# Side-chain substitutions in a minibinder against a nucleotidyltransferase domain

The target is a polymerase beta nucleotidyltransferase domain-containing protein from Actinomycetota, possibly represented here by a single domain. Its binding site spans helices, strands and loops, and mixes hydrophobic with charged residues.

Target sequence: MTDVATRTTEAIEALQRRGAVFAYLHGSRATGTARPTSDIDIAAYFGGRAPQAFEILLPSGVDLLVLDDAPLEIAGRIALHGSLLFETDREARVVWEATTRKIYLDELPRINRAHREFTDAVRHGR

Starting 82-residue minibinder: MSEAQLRAAHKVISRKWLAPWRRVKALVQGGDPVALDAAIYQLFVKGPVFGELINRFEAVGIEFTPEQQRYVDAYREMRRAQ

Structure prediction before any mutation:
């Protein structure tokens, strides 16, 4: 089994071949809470004709999120806390990151309310 | 993807899409709030990947178990609330 660094590098190369403009590491490996068996969570932005995540062949244990159509909450948390893996267009990355952060922070009270309603529903049997 | 490929994918993916859901259910009963936030995050992260596949599974008539259907319903409701 190849190590995490090798699988990450292979994933980066595959994403770049498919036209990804930038990508972040996120999830447990970005926050330092990963176990050896944890997935490698990668989020990539394509800027236009974005593929579906399942259309891209990636190494075992790599989960891809396509940022182009990610839910605002996920995109926002990645824009704030993700670790940049690569960028081929820095201006596009900076603009996406700044815009996404602004929208996410503006919507945060509504997102937090939705989380409370969701957890209450699940706690009470839905 | 062909119907046969979708049915094969459904078998493989089913184990992954229920894990974050089951973790959230366990944690809402008084679990650690940090762990609950992480589990909800993973539920949302898995959702976009599975959302398109779920639509394709339904289109070819794949039948979900009751637990799978509860996950699908909960995910879709949470997406609408965003």
């Amino acid at each position: 089994m190849t190590d995490v660094a090798t699988r990450t590098t292979e994933a980066i190369e595959a994403l770049q071949r498919r036209g990804a403009v930038f990508a972040y590491l996120h999830g447990s490996r970005a926050t330092g809470t990963a176990r050896p068996t944890s997935d490698i969570d990668i989020a990539a932005y394509f800027g236009g004709r974005a593929p579906q995540a399942f259309e891209i062949l990636l190494p075992s244990g790599v989960d891809l999120l396509v940022l182009d159509d990610a839910p605002l909450e996920i995109a926002g948390r990645i824009a704030l806390h993700g670790s940049l893996l690569f960028e081929t267009d820095r201006e596009a990355r900076v603009v996406w990151e700044a815009t996404t952060r602004k929208i996410y922070l503006d919507e945060l009270p509504r997102i937090n309310r939705a989380h409370r309603e969701f957890t209450d529903a699940v706690r009470h049997g839905r | 993807m062909s119907e046969a490929q979708l049915r094969a994918a459904h078998k493989v993916i089913s184990r992954k899409w229920l894990a974050p859901w089951r973790r959230v259910k366990a944690l809402v009963q008084g679990g650690d709030p940090v762990a609950l936030d992480a589990a909800i995050y993973q539920l949302f992260v898995k959702g976009p990947v599975f959302g398109e596949l779920i639509n394709r599974f339904e289109a070819v008539g794949i039948e979900f178990t009751p637990e799978q259907q509860r996950y699908v319903d909960a995910y879709r409701e949470m997406r609408r609330a965003q």

All structures and outcomes here come from prediction; no affinity has been measured. Each round modifies the parent, meaning the best design so far, and is compared with it.

## 1. Leu36→Ala and Glu52→Lys

In the binder's second helix, Leu36 grazes target Thr119, while Glu52 rests against target Gln52 and Phe54. With both replaced, computed binding falls sharply. No reliable bound arrangement emerges, and the loss cannot be assigned to either substitution. Neither is kept.

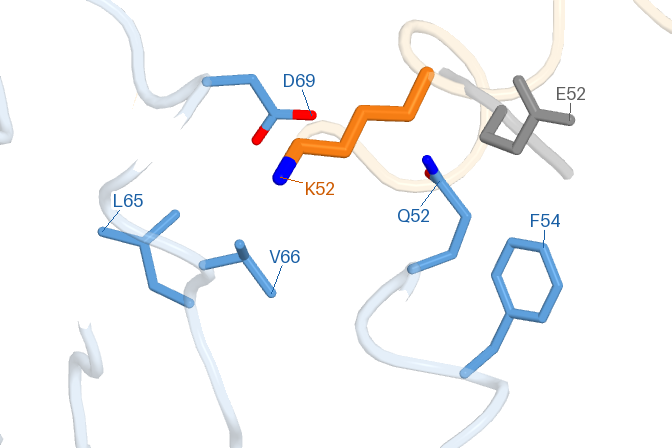
Glu52→Lys near target Gln52 and Phe54, with the old side chain gray, the new one orange and target residues blue. Dashes in these pictures mark polar contacts in a single prediction; a bond that most other predictions lack is treated as absent in the text.

## 2. Pro48→Phe

Binder Pro48, in the second helix, contacts target Leu65 and Pro71. The phenylalanine variant is expected to be a much stronger binder and becomes the parent. Its ring keeps those neighbours and also reaches target Asp69, Ala70 and Ile74. It probably fills this largely hydrophobic patch better, and removing proline may also ease helix formation.

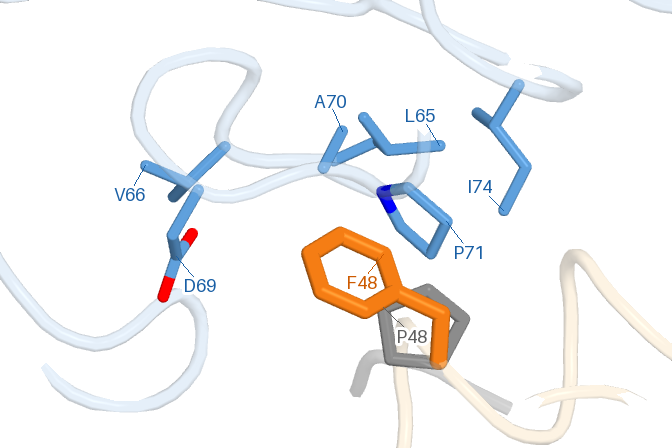
Pro48→Phe among target Leu65, Asp69, Ala70, Pro71 and Ile74.

## 3. Tyr41→Asp and Leu53→Val

On the same binder helix, Tyr41 lies against target Glu73, Ile74 and Arg77, and Leu53 against target Phe54. The double variant is expected to bind far more weakly. Binder Asp41 forms a salt bridge with target Arg77 but loses the other packing, while Val53 has no stable partner. The charge pair apparently cannot offset the combined loss of buried surface.

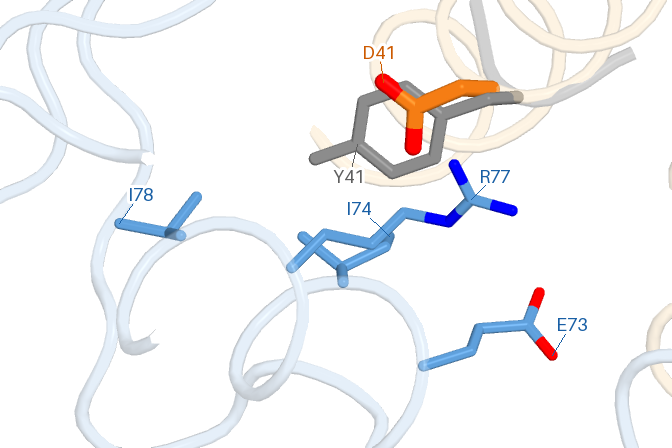
Tyr41→Asp beside target Glu73, Ile74 and Arg77.

## 4. Pro33→Glu

Binder Pro33, early in the second helix, has no lasting target contact. Computed binding goes up with glutamate, which joins Phe48 in the parent. Glu33 forms a salt bridge with target Arg123, and binder Leu36 settles against target Thr119. Charge complementarity plausibly contributes to the gain.

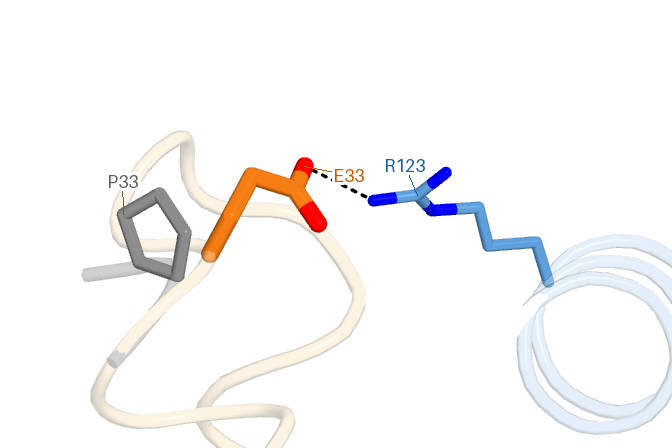
Pro33→Glu beside target Arg123.

## 5. Glu52→Gln

Binder Glu52, which touches target Gln52 and Phe54, becomes a neutral amide of similar size. The result is expected to be a weaker binder. The glutamine still meets target Gln52 but leaves Phe54, and binder Gln82 loses its backbone hydrogen bond to target Arg110. Either loss could contribute.

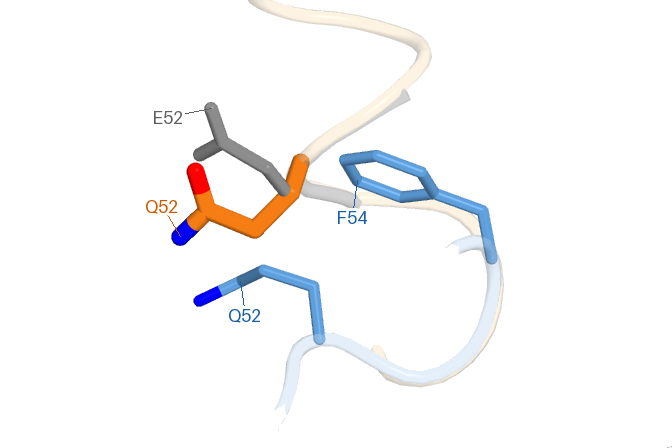
Glu52→Gln with target Gln52 and Phe54.

## 6. Glu52→Gln and Glu58→Lys

The same substitution beside target Gln52 and Phe54 is paired with a charge reversal at binder Glu58, a second-helix residue without a steady partner. Computed binding drops steeply. Binder Gln52 only brushes target Gln52, Ala53 and Asp69, and Lys58 stays unengaged. Since the drop exceeds that of round 5, Lys58 probably adds an indirect penalty.

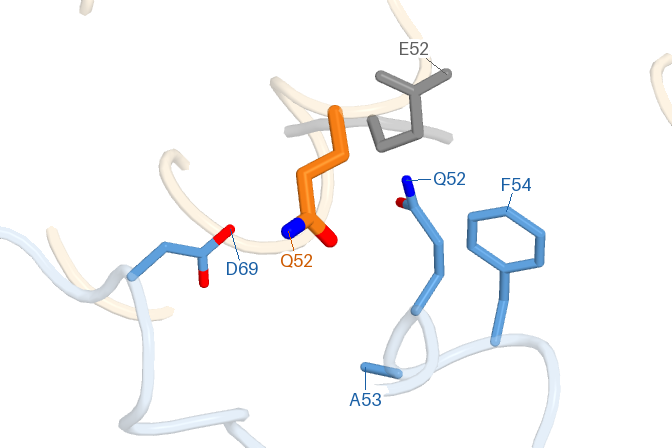
Glu52→Gln near target Gln52, Ala53, Phe54 and Asp69.

## 7. Arg70→Val

Arg70, in the binder's third helix, only skims target Arg126. With valine there, computed binding goes down. Val70 has no persistent contact, and binder Lys16 loses its salt bridge to target Asp39. The local contacts do not explain this result.

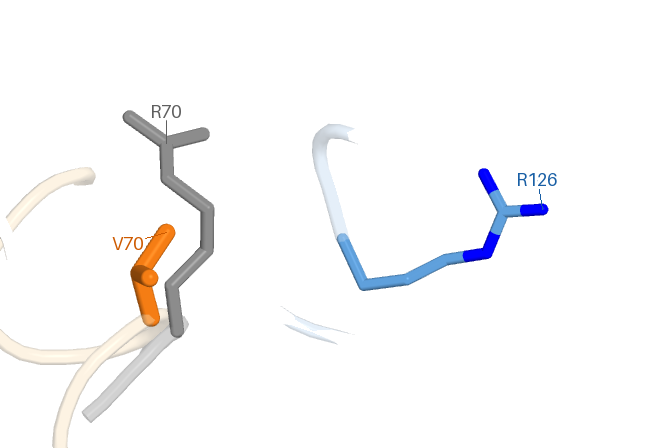
Arg70→Val near target Arg126.

## 8. Gln82→Ser

The binder's terminal Gln82 lies against target Glu73, hydrogen-bonds to it, and makes a backbone hydrogen bond to target Arg110. Serine is expected to give a weaker binder. Ser82 loses these interactions and merely grazes target Pro71, perhaps because it is too short to hold the terminus in place.

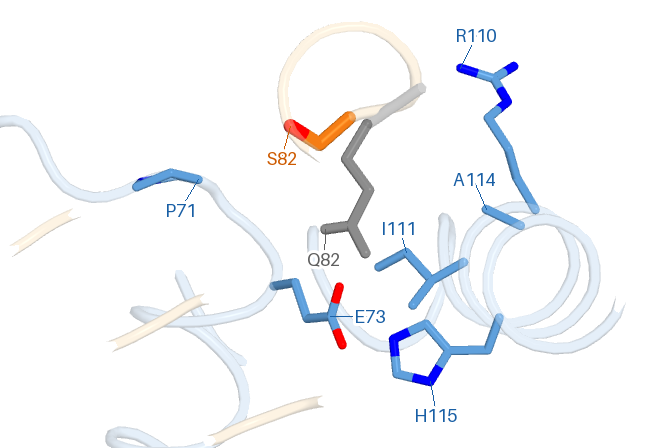
Gln82→Ser with target Pro71, Glu73 and Arg110.

## 9. Gln82→Glu

Binder Gln82, bonded to target Glu73 and Arg110, now becomes an acid of equal length. Computed binding again declines. Glu82 rests on target Pro71 and hydrogen-bonds to the backbone of target Leu72 and Glu73. Length alone thus seems insufficient: glutamine's amide can donate a hydrogen bond to a carboxylate, which glutamate would repel.

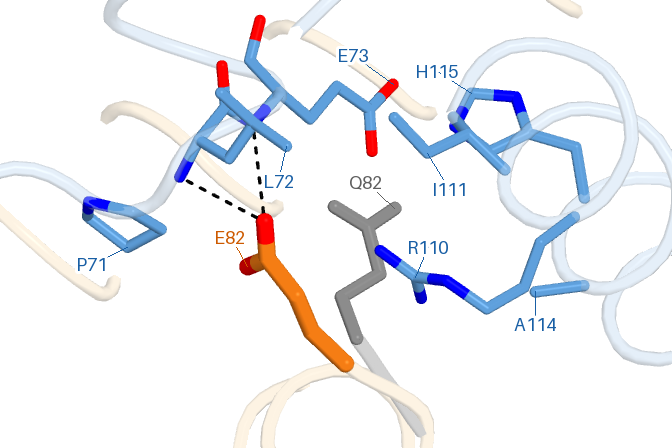
Gln82→Glu with target Pro71, Leu72, Glu73 and Arg110.

## 10. Ile40→Arg

Ile40, in the binder's second helix, sits against target His115 and Phe118. Arginine leaves computed binding about level and is not adopted. It retains that packing, hydrogen-bonds to His115 and forms a salt bridge with target Glu73. These gains may be cancelled by its proximity to positively charged target Arg77 and by binder Gln82 losing its bond to Glu73.

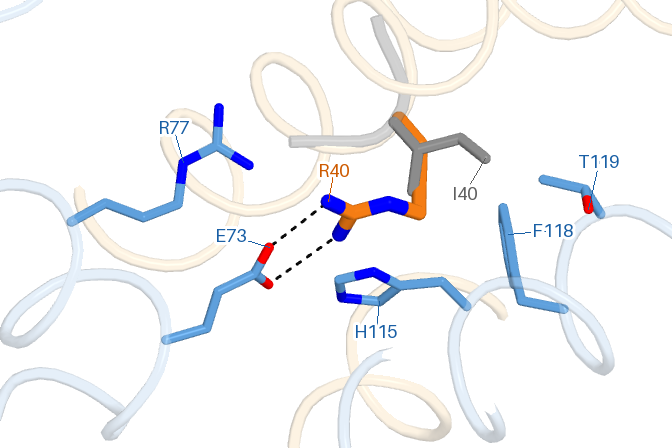
Ile40→Arg among target Glu73, Arg77, His115 and Phe118.

## 11. Arg22→Gln and Glu52→Gln

Binder Arg22, in the first helix, has no regular target partner, whereas binder Glu52 contacts target Gln52 and Phe54. Together the substitutions are expected to make a much weaker binder. Gln22 remains unengaged, and binder Gln52 loses Phe54. The contacts do not explain why the penalty exceeds that of round 5, nor does net charge, which matches the parent's.

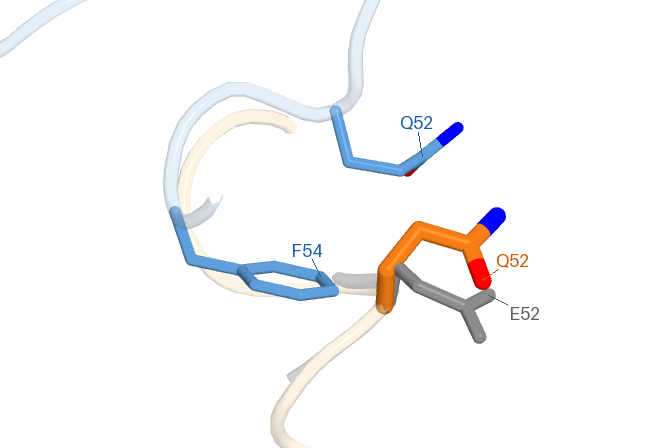
Glu52→Gln beside target Gln52 and Phe54.

## 12. Glu52→Gln and Ala59→Lys

Here the substitution facing target Gln52 and Phe54 accompanies one at binder Ala59, a second-helix position lacking stable contacts. Computed binding goes down. The glutamine touches those target residues only lightly, and Lys59 finds no partner. The outcome resembles round 5, suggesting that the lysine changes little.

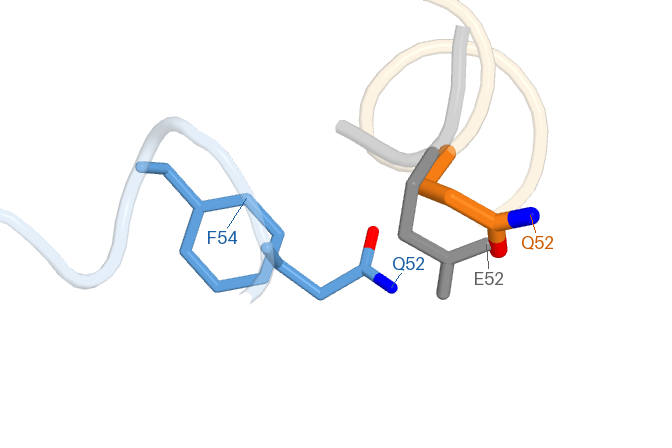
Glu52→Gln near target Gln52 and Phe54.

## 13. Glu52→Leu

A hydrophobic side chain replaces binder Glu52 next to target Gln52 and Phe54. A far weaker binder is expected. Leu52 contacts only target Gln52, while binder Asp37 and Ile40 disengage from target His115. Despite the nearby aromatic ring, this position seems poorly suited to a branched, nonpolar residue.

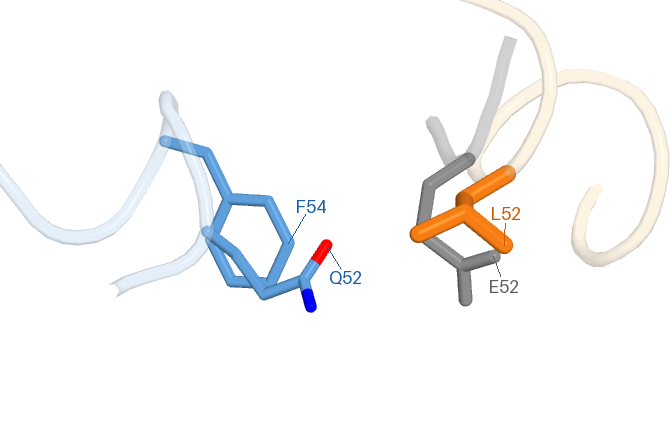
Glu52→Leu with target Gln52 and Phe54.

## 14. Pro66→Ala

Pro66, in the binder's third helix, makes no sustained contact with the target. Computed binding is essentially unchanged with alanine, and the parent stands. Ala66 is equally uninvolved, as befits a position outside the interface.

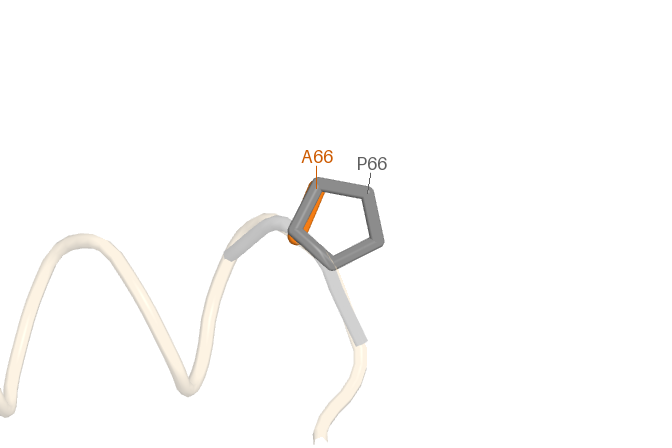
Pro66→Ala, with no target residue close enough to draw.

## 15. Leu36→Gln

In the parent, second-helix Leu36 leans on target Thr119. The glutamine variant is expected to bind about as well and is not carried forward. Gln36 skims target Arg116, Thr119 and Arg123. Binder Glu33 and Asp37 lose their salt bridges, but new packing, including binder Val28 against Thr119, may compensate.

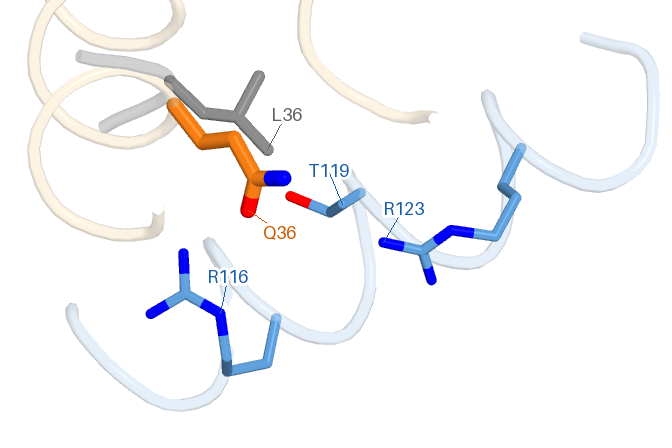
Leu36→Gln near target Arg116, Thr119 and Arg123.

## 16. Glu52→Gln and Val60→Glu

Binder Glu52, against target Gln52 and Phe54, is replaced along with Val60, a second-helix residue with no stable target contact. Computed binding goes up, and both substitutions are kept. Binder Gln52 now hydrogen-bonds to target Asp69, binder Leu6 and Ile13 meet target Phe54, and binder Met1 reaches target Glu55.

Because Glu52→Gln alone lowers computed binding in this parent, Glu60 makes the difference in this pairing. It has no steady contact itself, so it presumably acts indirectly, perhaps by shifting the helices. Its effect without Gln52 is untested.

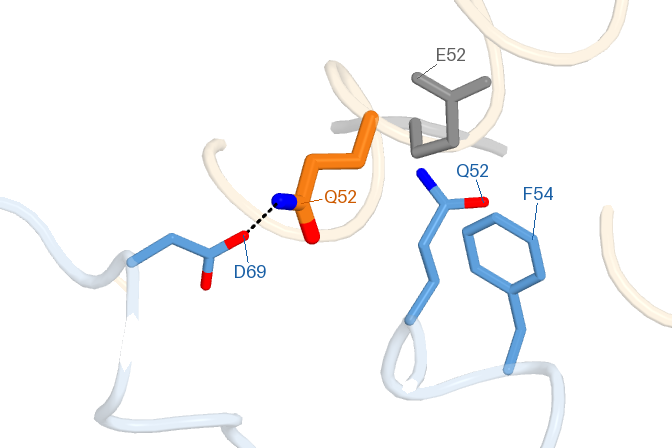
Glu52→Gln with target Gln52, Phe54 and Asp69.

## What the target wants from a binder

The best design comes from round 16 and carries Pro33→Glu, Pro48→Phe, Glu52→Gln and Val60→Glu. It is expected to be a much stronger binder than the starting design, and its interface is confidently predicted.

Final sequence: MSEAQLRAAHKVISRKWLAPWRRVKALVQGGDEVALDAAIYQLFVKGFVFGQLINRFEAEGIEFTPEQQRYVDAYREMRRAQ

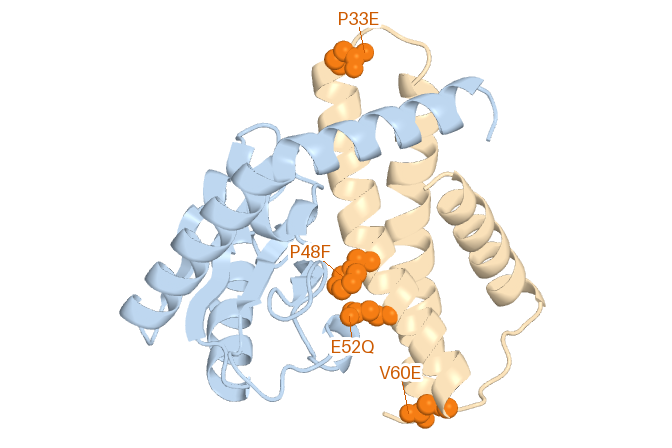
The whole final complex, with the target pale blue, the binder pale orange and side chains that differ from the start as orange spheres.

The predictions favor a hydrophobic core supplied by the binder's second helix. Phenylalanine at position 48, covering target Leu65 and the loop from Asp69 to Pro71, gives the largest computed gain. Binder Tyr41, Phe44 and Val45 cover target Ile74, binder Leu43 and Phe44 meet target Phe118, and binder Leu53 joins Leu6 and Ile13 around target Phe54.

Around this core, the favored design has complementary charges: binder Lys16 and Lys46 face the acidic patch of target Asp39, Asp41 and Asp63, and binder Asp37 pairs with target Arg77. The predictions also favor binder Glu33, Arg70 and Gln82, although their earlier contacts do not persist in the final model. At binder position 52 they prefer glutamate, unless glutamine is accompanied by Glu60.

They argue against shrinking binder Tyr41 and Leu53 together, placing leucine at 52, combining Lys52 with Ala36, or ending the chain in serine or glutamate. Extra polar bonds bring no assured gain, particularly beside a like charge.